The binder covers a surface of a GNAT family N-acetyltransferase from Halobacteriales where helices meet strands. Aromatic and aliphatic side chains line the middle of this surface, with charged residues along its edges.

Target sequence: MGQREADSDGIEIREAESSDAEGIRSVALESMRASYADVLDEEVIETAVENWYADEAMDAELEEEGMLYLVAVAGDEVVGFSQNLLSESGSTGTVLWLHVDPDNRDENVGTTLLNQTLATFSDRGVERIAAEVLAENEAGCTFYEANGFEKASEREREIGGDTYVENLYVHEGRAKYETREYDGQTLYVNWAESNRGSKAPFYAAYSDEDGEELFGYFCSNCESFDTAMDSMERLECNDCGNTKKPVRWDASYL

Starting binder, an 86-residue minibinder: MKEIKSEKYYSSRALHDDPEAFEEFANSILDPLSDIDPDNRKKIAALLELGYMAGIRPGKKINYRDVDIEFDANEDGKVGFTVTKN

This is the structural model for those sequences.
């Protein structure tokens, strides 16, 4: 039986059900209007919500392994939700969207929802927590920073000739060391010692539990230790192409 | 009208976890749309970016103006698309 910690403010946090789809659409629409009015056309926001959170789409989403939706409910009304993805290994949980009805901001719904999302990740055995947010959503970025997340990288995508920038945040307050078996030895990954990558953070990995002998770097994009640092201090993951560029960035991003 | 189907299919996890895979996927949808109203094409691109964050899955769709995009699965369960211009 789960804790009712979220009830202290009259807000119940629970896993979403198919019947929540209409409430989820309503919250998504109002939240995106509040967050993206200057960036996205109203028609785009409406179309996205209608297509991504349709009843039949939600039915499929709630059955999809690795997708986790939590709803914040006040009385009988959905007032927020988080949409989350667990990595294939189950060791990383990523908050893809966290939306709160703008009319309920005074009740700390966002923080309560986030804290319950993190607790649910922990119950599922998640060891690393990340959040994704469009860089132009300044309020969203500030929200994660205020809640123990640190910006670890930016992801740029060019779609149809337009560039989109997404910030990747990682939660600092999680366990700093995790052990991994690699090539017959135990490595100690330090989640507090990150380097920005083009796709996801790299983390320092040590061959000893005291963190005195650096082995190399863990690519959190594909969970690989097959990484290399060259004489120019670039990092590259040989498995997925995640890269850390030198301090002096030029315009030629590869 | 004509339907254009994807030639390359992606696991759902690759579309979420690999930004380069998603970029390739999204632009392969837009390639057959190079002759539509440029403003509409730009809005479809924005919808695809939002779909990345909301998770593209078989059964999801985008209906925007004269363009329908439907996401489907092949025999191996990997994700592809069908684009229809009406």
């Amino acid at each position: 039986m789960g804790q009712r910690e979220a009830d202290s403010d009259g807000i119940e946090i629970r896993e979403a059900e198919s019947s929540d789809a209409e409430g989820i659409r309503s919250v998504a629409l109002e939240s995106m209007r509040a967050s993206y009015a200057d960036v996205l056309d109203e028609e785009v926001i409406e179309t996205a919500v209608e297509n991504w959170y349709a009843d039949e789409a939600m039915d499929a989403e709630l059955e999809e392994e690795g997708m986790l939706y939590l709803v914040a409910v006040a009385g009988d009304e959905v007032v927020g939700f988080s949409q989350n993805l667990l990595s294939e290994s189950g060791s990383t949980g990523t908050v893809l969207w966290l939306h709160v009805d703008p009319d309920n901001r005074d009740e700390n719904v966002g923080t309560t929802l986030l804290n319950q999302t993190l607790a649910t990740f922990s119950d599922r055995g998640v060891e690393r927590i990340a959040a994704e947010v469009l860089a132009e959503n300044e309020a969203g970025c500030t929200f994660y920073e205020a809640n123990g997340f640190e910006k670890a990288s930016e992801r740029e995508r060019e779609i149809g000739g337009d560039t989109y920038v997404e910030n990747l945040y990682v939660h600092e307050g999680r366990a700093k060391y995790e052990t991994r078996e690699y090539d017959g030895q135990t490595l100690y990954v330090n989640w507090a010692e990150s380097n920005r990558g083009s796709k996801a953070p790299f983390y320092a990995a040590y061959s000893d539990e005291d963190g005195e002998e650096l082995f190399g770097y863990f690519c959190s994009n594909c969970e690989s230790f097959d990484t290399a640092m060259d004489s120019m201090e670039r990092l590259e993951c040989n498995d997925c192409g995640n890269t850390k560029k030198p301090v002096r960035w030029d315009a030629s991003y590869l | 009208m004509k339907e254009i189907k994807s030639e390359k299919y992606y696991s759902s996890r690759a579309l979420h976890d690999d930004p380069e895979a998603f970029e390739e996927f999204a632009n392969s949808i837009l390639d057959p749309l190079s002759d539509i109203d440029p403003d509409n094409r730009k809005k479809i691109a924005a919808l695809l970016e939002l779909g990345y964050m909301a998770g593209i899955r078989p059964g999801k769709k985008i209906n925007y103006r004269d363009v329908d995009i439907e996401f489907d699965a092949n025999e191996d369960g990997k994700v592809g698309f069908t684009v229809t211009k009406n």

The binder's third helix lies against target Trp52 and Trp97. Its second helix follows the target stretch from Arg155 to Gly160, and its second strand passes target Glu43 and Asn51. Every structure here, and every gain, loss or tie, is a computational estimate rather than a measurement. Each step makes substitutions in the reference, the best binder so far.

Predicted binding after R41M/M53G/A54S remains comparable, and the reference stays. In the third helix, Gly53 gives up methionine's packing on target Trp97 and Leu134, while Ser54 trades contacts with target Trp52 and Gln83 for a hydrogen bond to Trp97. Loss and gain may offset each other. Met41 finds no lasting partner.

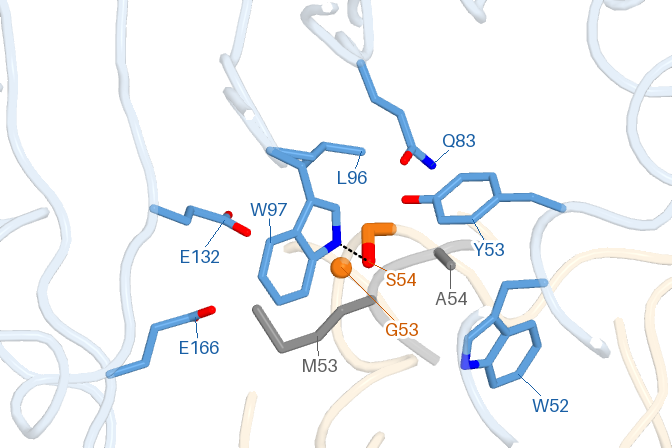
A54S and M53G near target Trp52, Gln83 and Trp97, with old side chains gray, new ones orange and target residues blue. Dashes in these pictures mark polar contacts in a single prediction; the text counts only contacts that most of the models share.

Checked computationally, L30F/L47E/F71L looks like a wash. Glu47, in the third helix, keeps leucine's contacts with target Thr47 and Ala48, leaves Val44, and reaches Trp52 and Asn51, the latter by a hydrogen bond that may compensate for the added polarity. Phe30 still rests on target Ile159, and Leu71 meets Trp52.

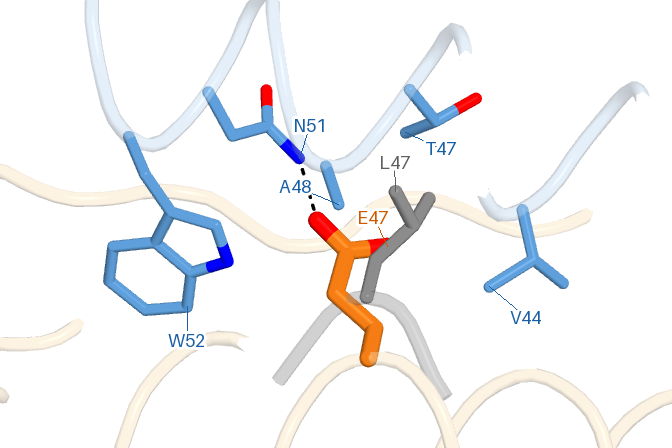
L47E beside target Thr47, Ala48, Asn51 and Trp52.

With K43N/A54I/R65W, the binder is predicted to hold the target just as firmly. Asn43 and Trp65 replace salt bridges to target Asp41 and Glu43, respectively, with hydrogen bonds, so neither positive charge seems essential. Ile54 keeps alanine's contacts and adds packing on target Trp97, suggesting room for a larger side chain.

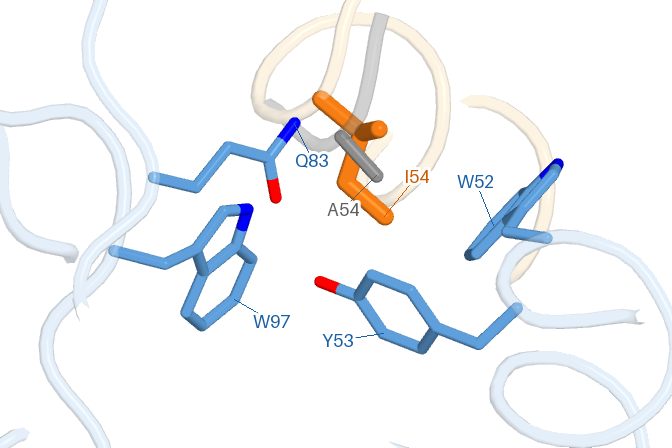
A54I among target Trp52, Gln83 and Trp97.

Compared with the reference, A45N/L50Q/R57Y produces far looser predicted binding and is discarded. The complex has no dependable pose, so only the old contacts offer clues. Binder Leu50 sits among target Met32, Leu40, Ala48 and Trp97, and Ala45 against Ile159, both nonpolar settings that probably suit an amide poorly. Tyrosine also cannot form the salt bridge from binder Arg57 to target Glu61.

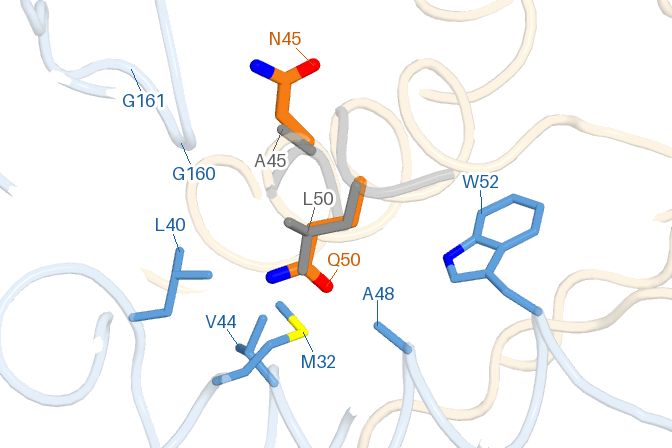
L50Q and A45N with target Met32, Leu40, Trp52 and Gly160.

The R13E/P19N/R65K variant is expected to bind more tightly and becomes the reference. In the second helix, Pro19 only leans on target Arg155, whereas Asn19 hydrogen bonds to Arg157 and the Glu156 backbone. Binder Phe22 and Glu23 also settle against Arg157. This closer fit plausibly outweighs placing Glu13 near the like charge of target Glu88. Lys65 preserves the salt bridge to target Glu43.

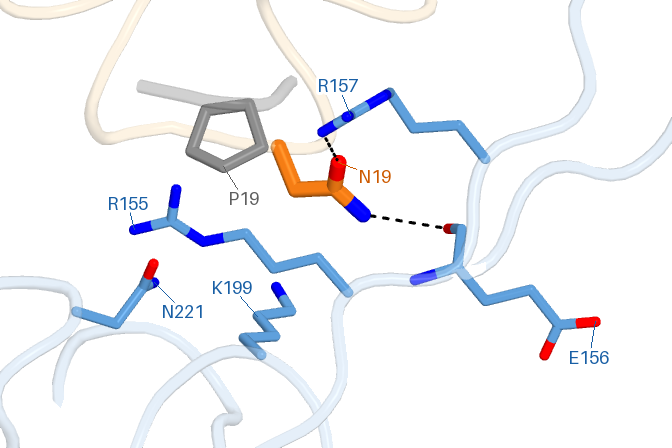
P19N beside target Arg155, Glu156 and Arg157.

Modelled binding after A54S/K60M/K61H improves, and all three are carried forward. Ser54 again hydrogen bonds to target Trp97. In the second strand, Met60 exchanges a salt bridge to target Glu61 for packing on Trp52. His61 hydrogen bonds to target Asn51 and, through the backbone, to Trp52, both of which lysine only grazes. Since A54S also appears in an earlier tie, the strand may contribute, though no substitution is isolated.

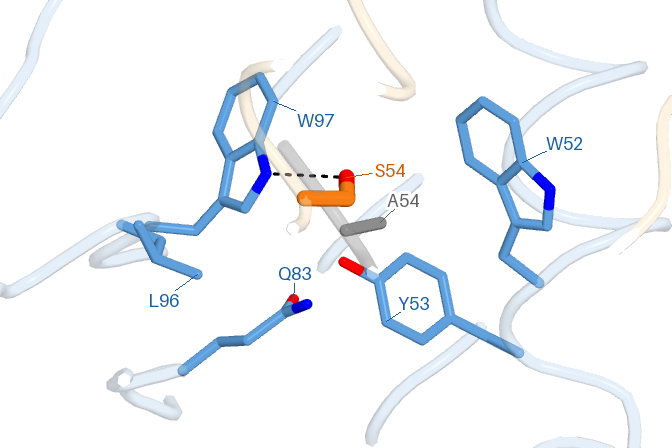
A54S near target Trp52, Gln83 and Trp97.

E13D/D18G/E23D looks like an even trade in the prediction, leaving the reference in place. The shorter acids behave much like the longer ones: Asp13 remains near target Glu88, and Asp23 keeps its contacts with target Arg157 and the Glu158 backbone. Gly18 replaces a loop residue that has no stable partner.

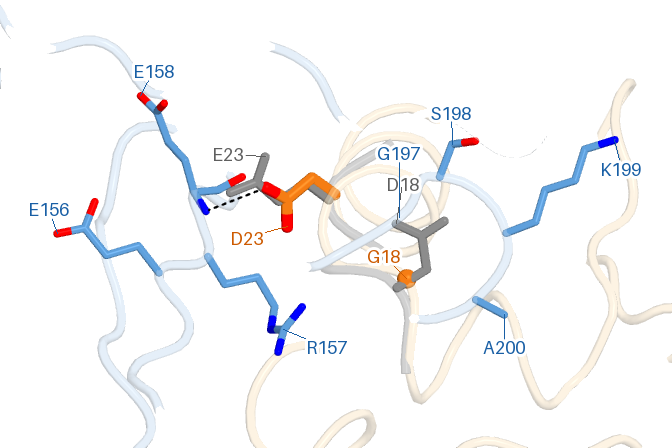
E23D and D18G near target Arg157, Glu158, Gly197 and Ser198.

With G51A/Y64F/K85I, the binder holds the target more firmly in the model, and this becomes the reference. Ala51 puts a methyl group against target Trp52, which glycine hardly reaches, and alanine generally steadies a helix. Phe64, in the second strand, loses tyrosine's hydrogen bond to target Glu43 but lies against both Glu43 and Thr47. Ile85 stays off the interface. Binder Glu13 and Asp17 also gain salt bridges to target Arg196, so the benefit may be spread out.

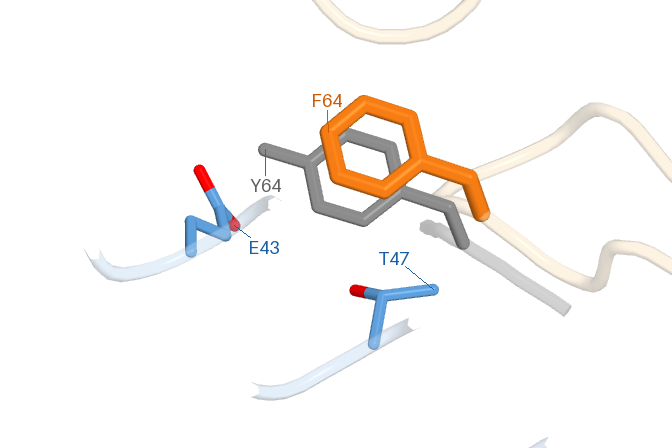
Y64F against target Glu43 and Thr47.

E49L/G55A/K78E produces equivalent predicted binding and is not kept. Glu49, in the third helix, pairs with target Arg157 and touches Tyr164. Leucine forfeits the salt bridge but nestles among target Leu134, Ile159 and Tyr164, so nonpolar contact can apparently stand in for the charge pair. Ala55 reaches target Leu85, and position 78 remains uninvolved.

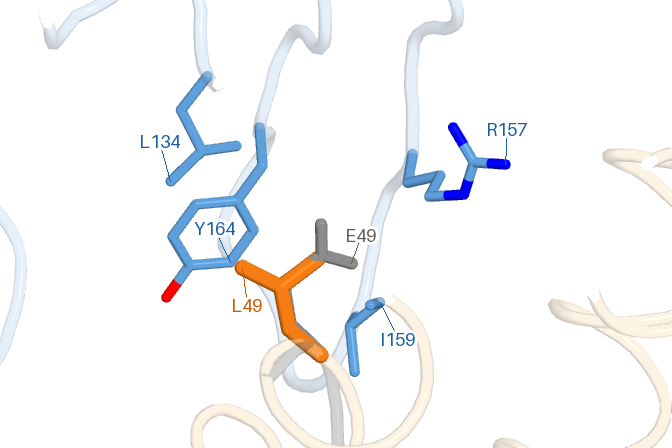
E49L among target Leu134, Arg157, Ile159 and Tyr164.

The E7D/F64H/N86H variant is expected to bind far less tightly and is dropped. The pose shifts, with His64 leaving target Glu43 and Thr47 for Leu40, Asp41 and Val44, and the binder's first helix losing contacts with target Leu85, Glu132 and Arg196. Positions 7 and 86 have no lasting target contact before or after, making the smaller, more polar ring at 64 the likeliest cause.

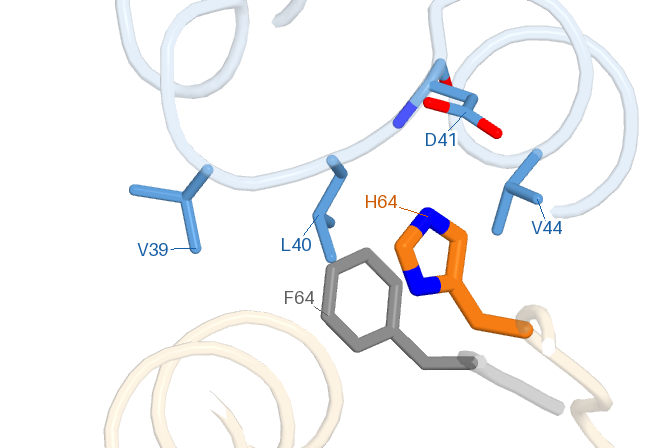
F64H near target Leu40, Asp41 and Val44, with the old binder laid onto the new pose.

Computed binding after E13R/N19D/S54K deteriorates, so the reference stands. Lys54 abandons serine's bonds to target Gln83 and Trp97 and reaches Glu61 and Tyr69. Despite a salt bridge to Glu61, a charge beside target Trp52 may be costly to bury. Arg13 loses the pairing with target Arg196, and Asp19's new salt bridges to target Arg155 and Arg157 do not rescue the combination.

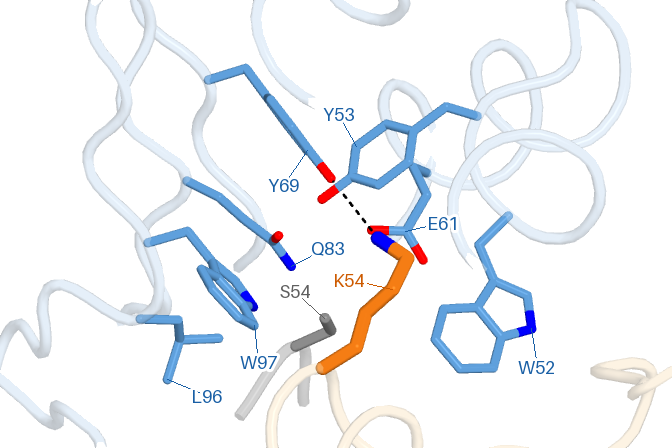
S54K among target Trp52, Glu61, Tyr69 and Trp97.

In the calculation, E23S/E49K/F64M looks like a large downgrade and is set aside. Lys49 still touches target Tyr164, but puts a positive charge where glutamate pairs with Arg157. Unlike leucine, it adds no packing in return. Ser23 also loses contact with target Arg157. Met64 retains phenylalanine's partners, so the charge reversal is the more obvious suspect, although the missing ring may matter too.

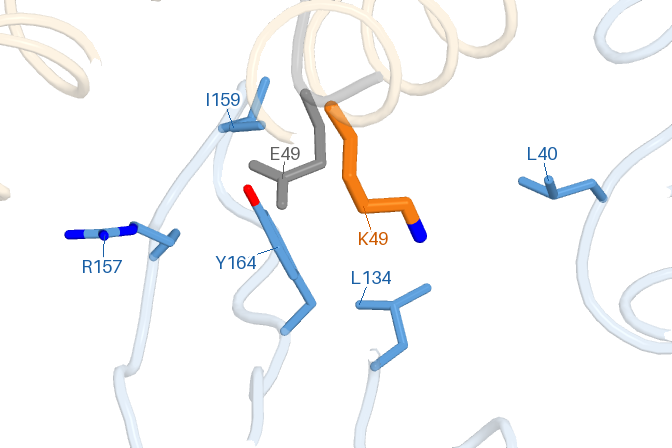
E49K near target Arg157, Ile159 and Tyr164.

With K43L/E49A/L50W, the binder is predicted to hold the target far less firmly, and the reference is unchanged. Trp50 keeps leucine's neighbours and also meets target Val44, Ile45 and Ala48, yet the larger ring may overfill this pocket. Leu43 and Ala49 meanwhile remove salt bridges to target Glu43 and Arg157, respectively, so the loss cannot be assigned to tryptophan alone.

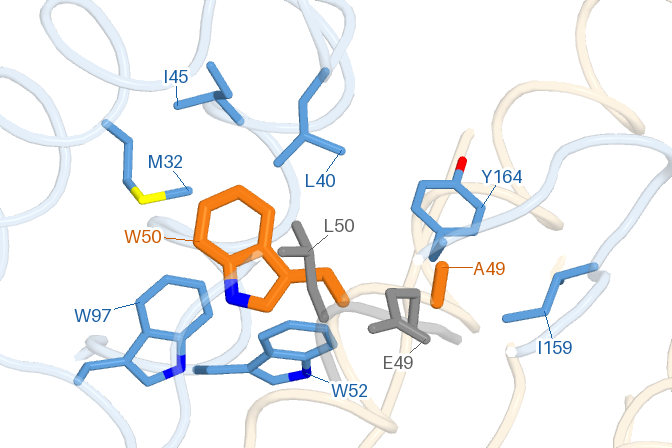
L50W and E49A with target Met32, Leu40, Trp97, Ile159 and Tyr164.

Relative to the reference, E13R/D18N/Y52R produces equivalent modelled binding and is not adopted. Binder Tyr52, in the third helix, hydrogen bonds to target Arg155 and Arg157. Arginine brings a like charge to both, perhaps balanced by its salt bridge to target Glu166. Arg13 and Asn18 have no lasting partners. That E13R is tolerated here points toward N19D or S54K in the earlier decline.

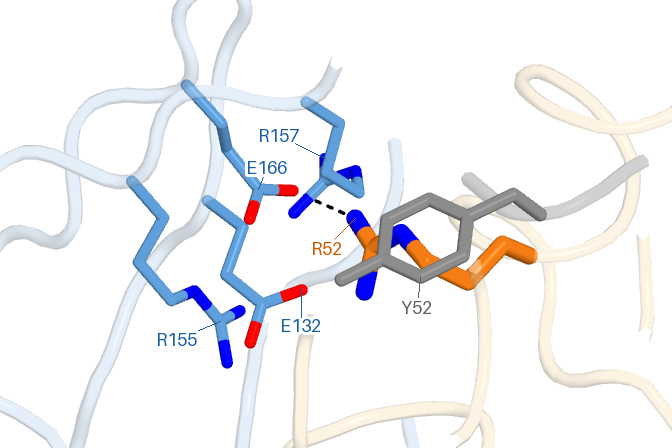
Y52R among target Arg155, Arg157 and Glu166.

The E20R/E23D/A46I variant is expected to bind far less tightly and is not kept. In the third helix, Ala46 rests on target Val44, whereas the branched Ile46 meets Tyr36, Val39 and Leu40, possibly wedging the helix out of its best position. Arg20 loses glutamate's contact with target Val247. Asp23 forms a salt bridge to target Arg157 and is tolerated in an earlier step, so the other two substitutions are likelier causes.

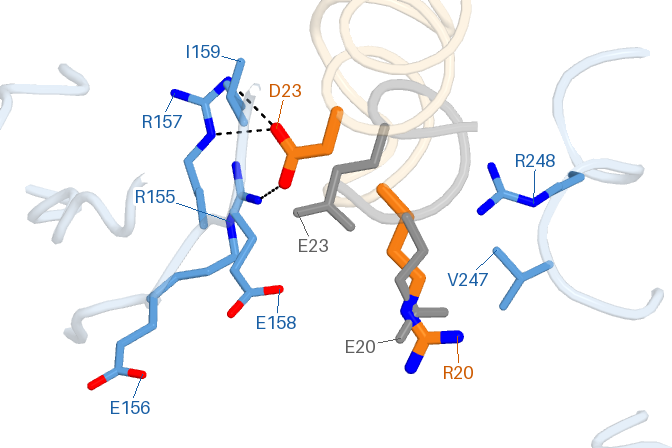
E23D and E20R near target Arg157, Ile159, Val247 and Arg248.

Predicted binding after N27Y/S54M/K65R remains comparable, and the reference holds. Met54 swaps serine's hydrogen bonds for packing on target Trp52, Tyr53 and Gln83. It is long like lysine, which suggests that charge matters more than length here. Tyr27 still hydrogen bonds to target Glu158 and Gly160, and Arg65 keeps the salt bridge to target Glu43.

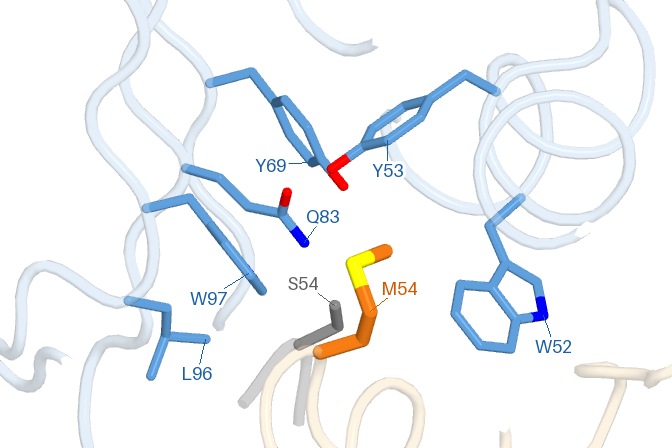
S54M against target Trp52, Tyr53 and Gln83.

Checked computationally, F22Y/Y52S/F64D looks like a downgrade and is left behind. The pose shifts, and Tyr22 loses phenylalanine's packing on target Arg157 and Ile159. Ser52 keeps only a hydrogen bond to target Arg157, while Asp64 scarcely reaches target Thr47. Aromatic packing disappears at all three positions, and their shares of the loss cannot be separated.

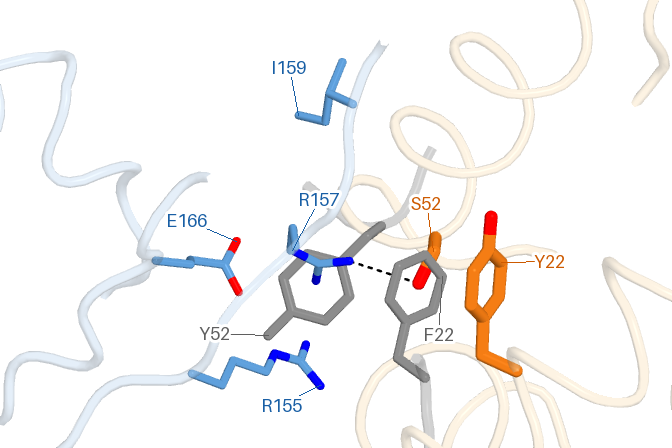
Y52S and F22Y near target Arg155, Arg157 and Ile159.

With N19P/E23H/H61Y, the binder holds the target just as firmly in the model, so the reference stays. Tyr61 preserves histidine's contacts with target Asn51 and Trp52 and adds a hydrogen bond to the Asn51 backbone. Pro19 and His23 largely let go of the target stretch from Glu156 to Glu158. The contacts do not fully explain the tie, which cautions against crediting Asn19 alone for the earlier gain.

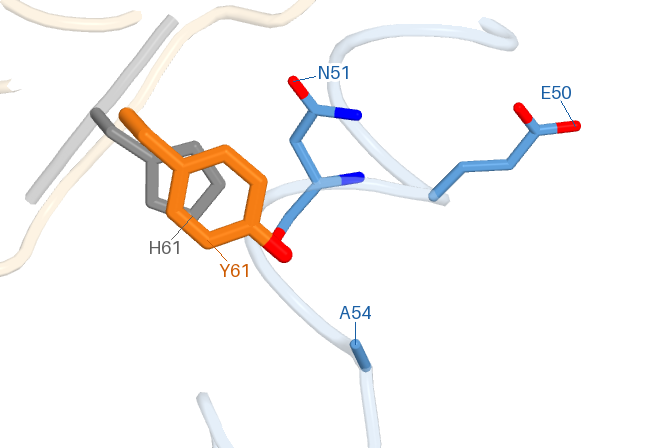
H61Y beside target Glu50, Asn51 and Ala54.

The best design overall combines R13E/P19N/R65K, A54S/K60M/K61H and G51A/Y64F/K85I. It is predicted to bind far better than the starting binder, and its interface is modelled with confidence.

Final binder: MKEIKSEKYYSSEALHDDNEAFEEFANSILDPLSDIDPDNRKKIAALLELAYMSGIRPGMHINFKDVDIEFDANEDGKVGFTVTIN

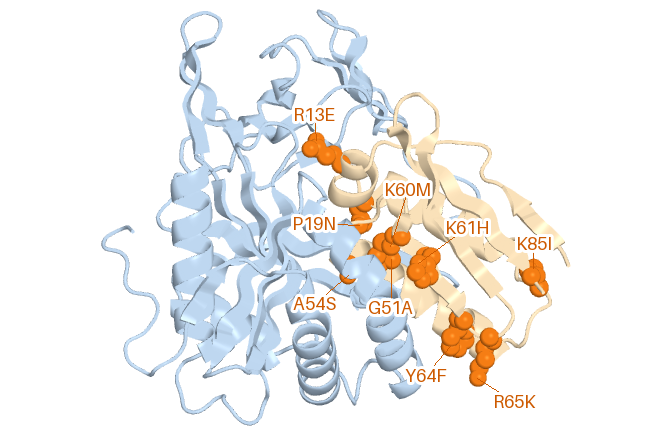
The whole final complex, with the target pale blue, the binder pale orange and the side chains that differ from the start as orange spheres.

The predictions favor a close nonpolar fit along the binder's third helix, though every step changes several positions, so each preference is an inference. Leucine at 50 suits the pocket of target Met32, Leu40, Trp52 and Trp97, and alanine suits 45, 46 and 51. Position 54 accepts uncharged side chains of several sizes. Position 49 takes either glutamate to pair with target Arg157 or leucine to pack beside it.

On the second strand, the predictions favor methionine at 60 against target Trp52, histidine or tyrosine at 61 against Asn51, and phenylalanine at 64 over Glu43 and Thr47. On the other flank, binder Phe22 covers target Arg157 and Ile159, with tyrosine or arginine at 52 nearby. The peripheral polar contacts from binder positions 13, 19, 27 and 65 appear more replaceable.

The substitutions to avoid, judging from their presence in variants with weaker predicted binding, are an amide or a bulky ring at 50, added bulk at 45 or 46, lysine at 49 or 54, and anything smaller or less aromatic than phenylalanine at 64.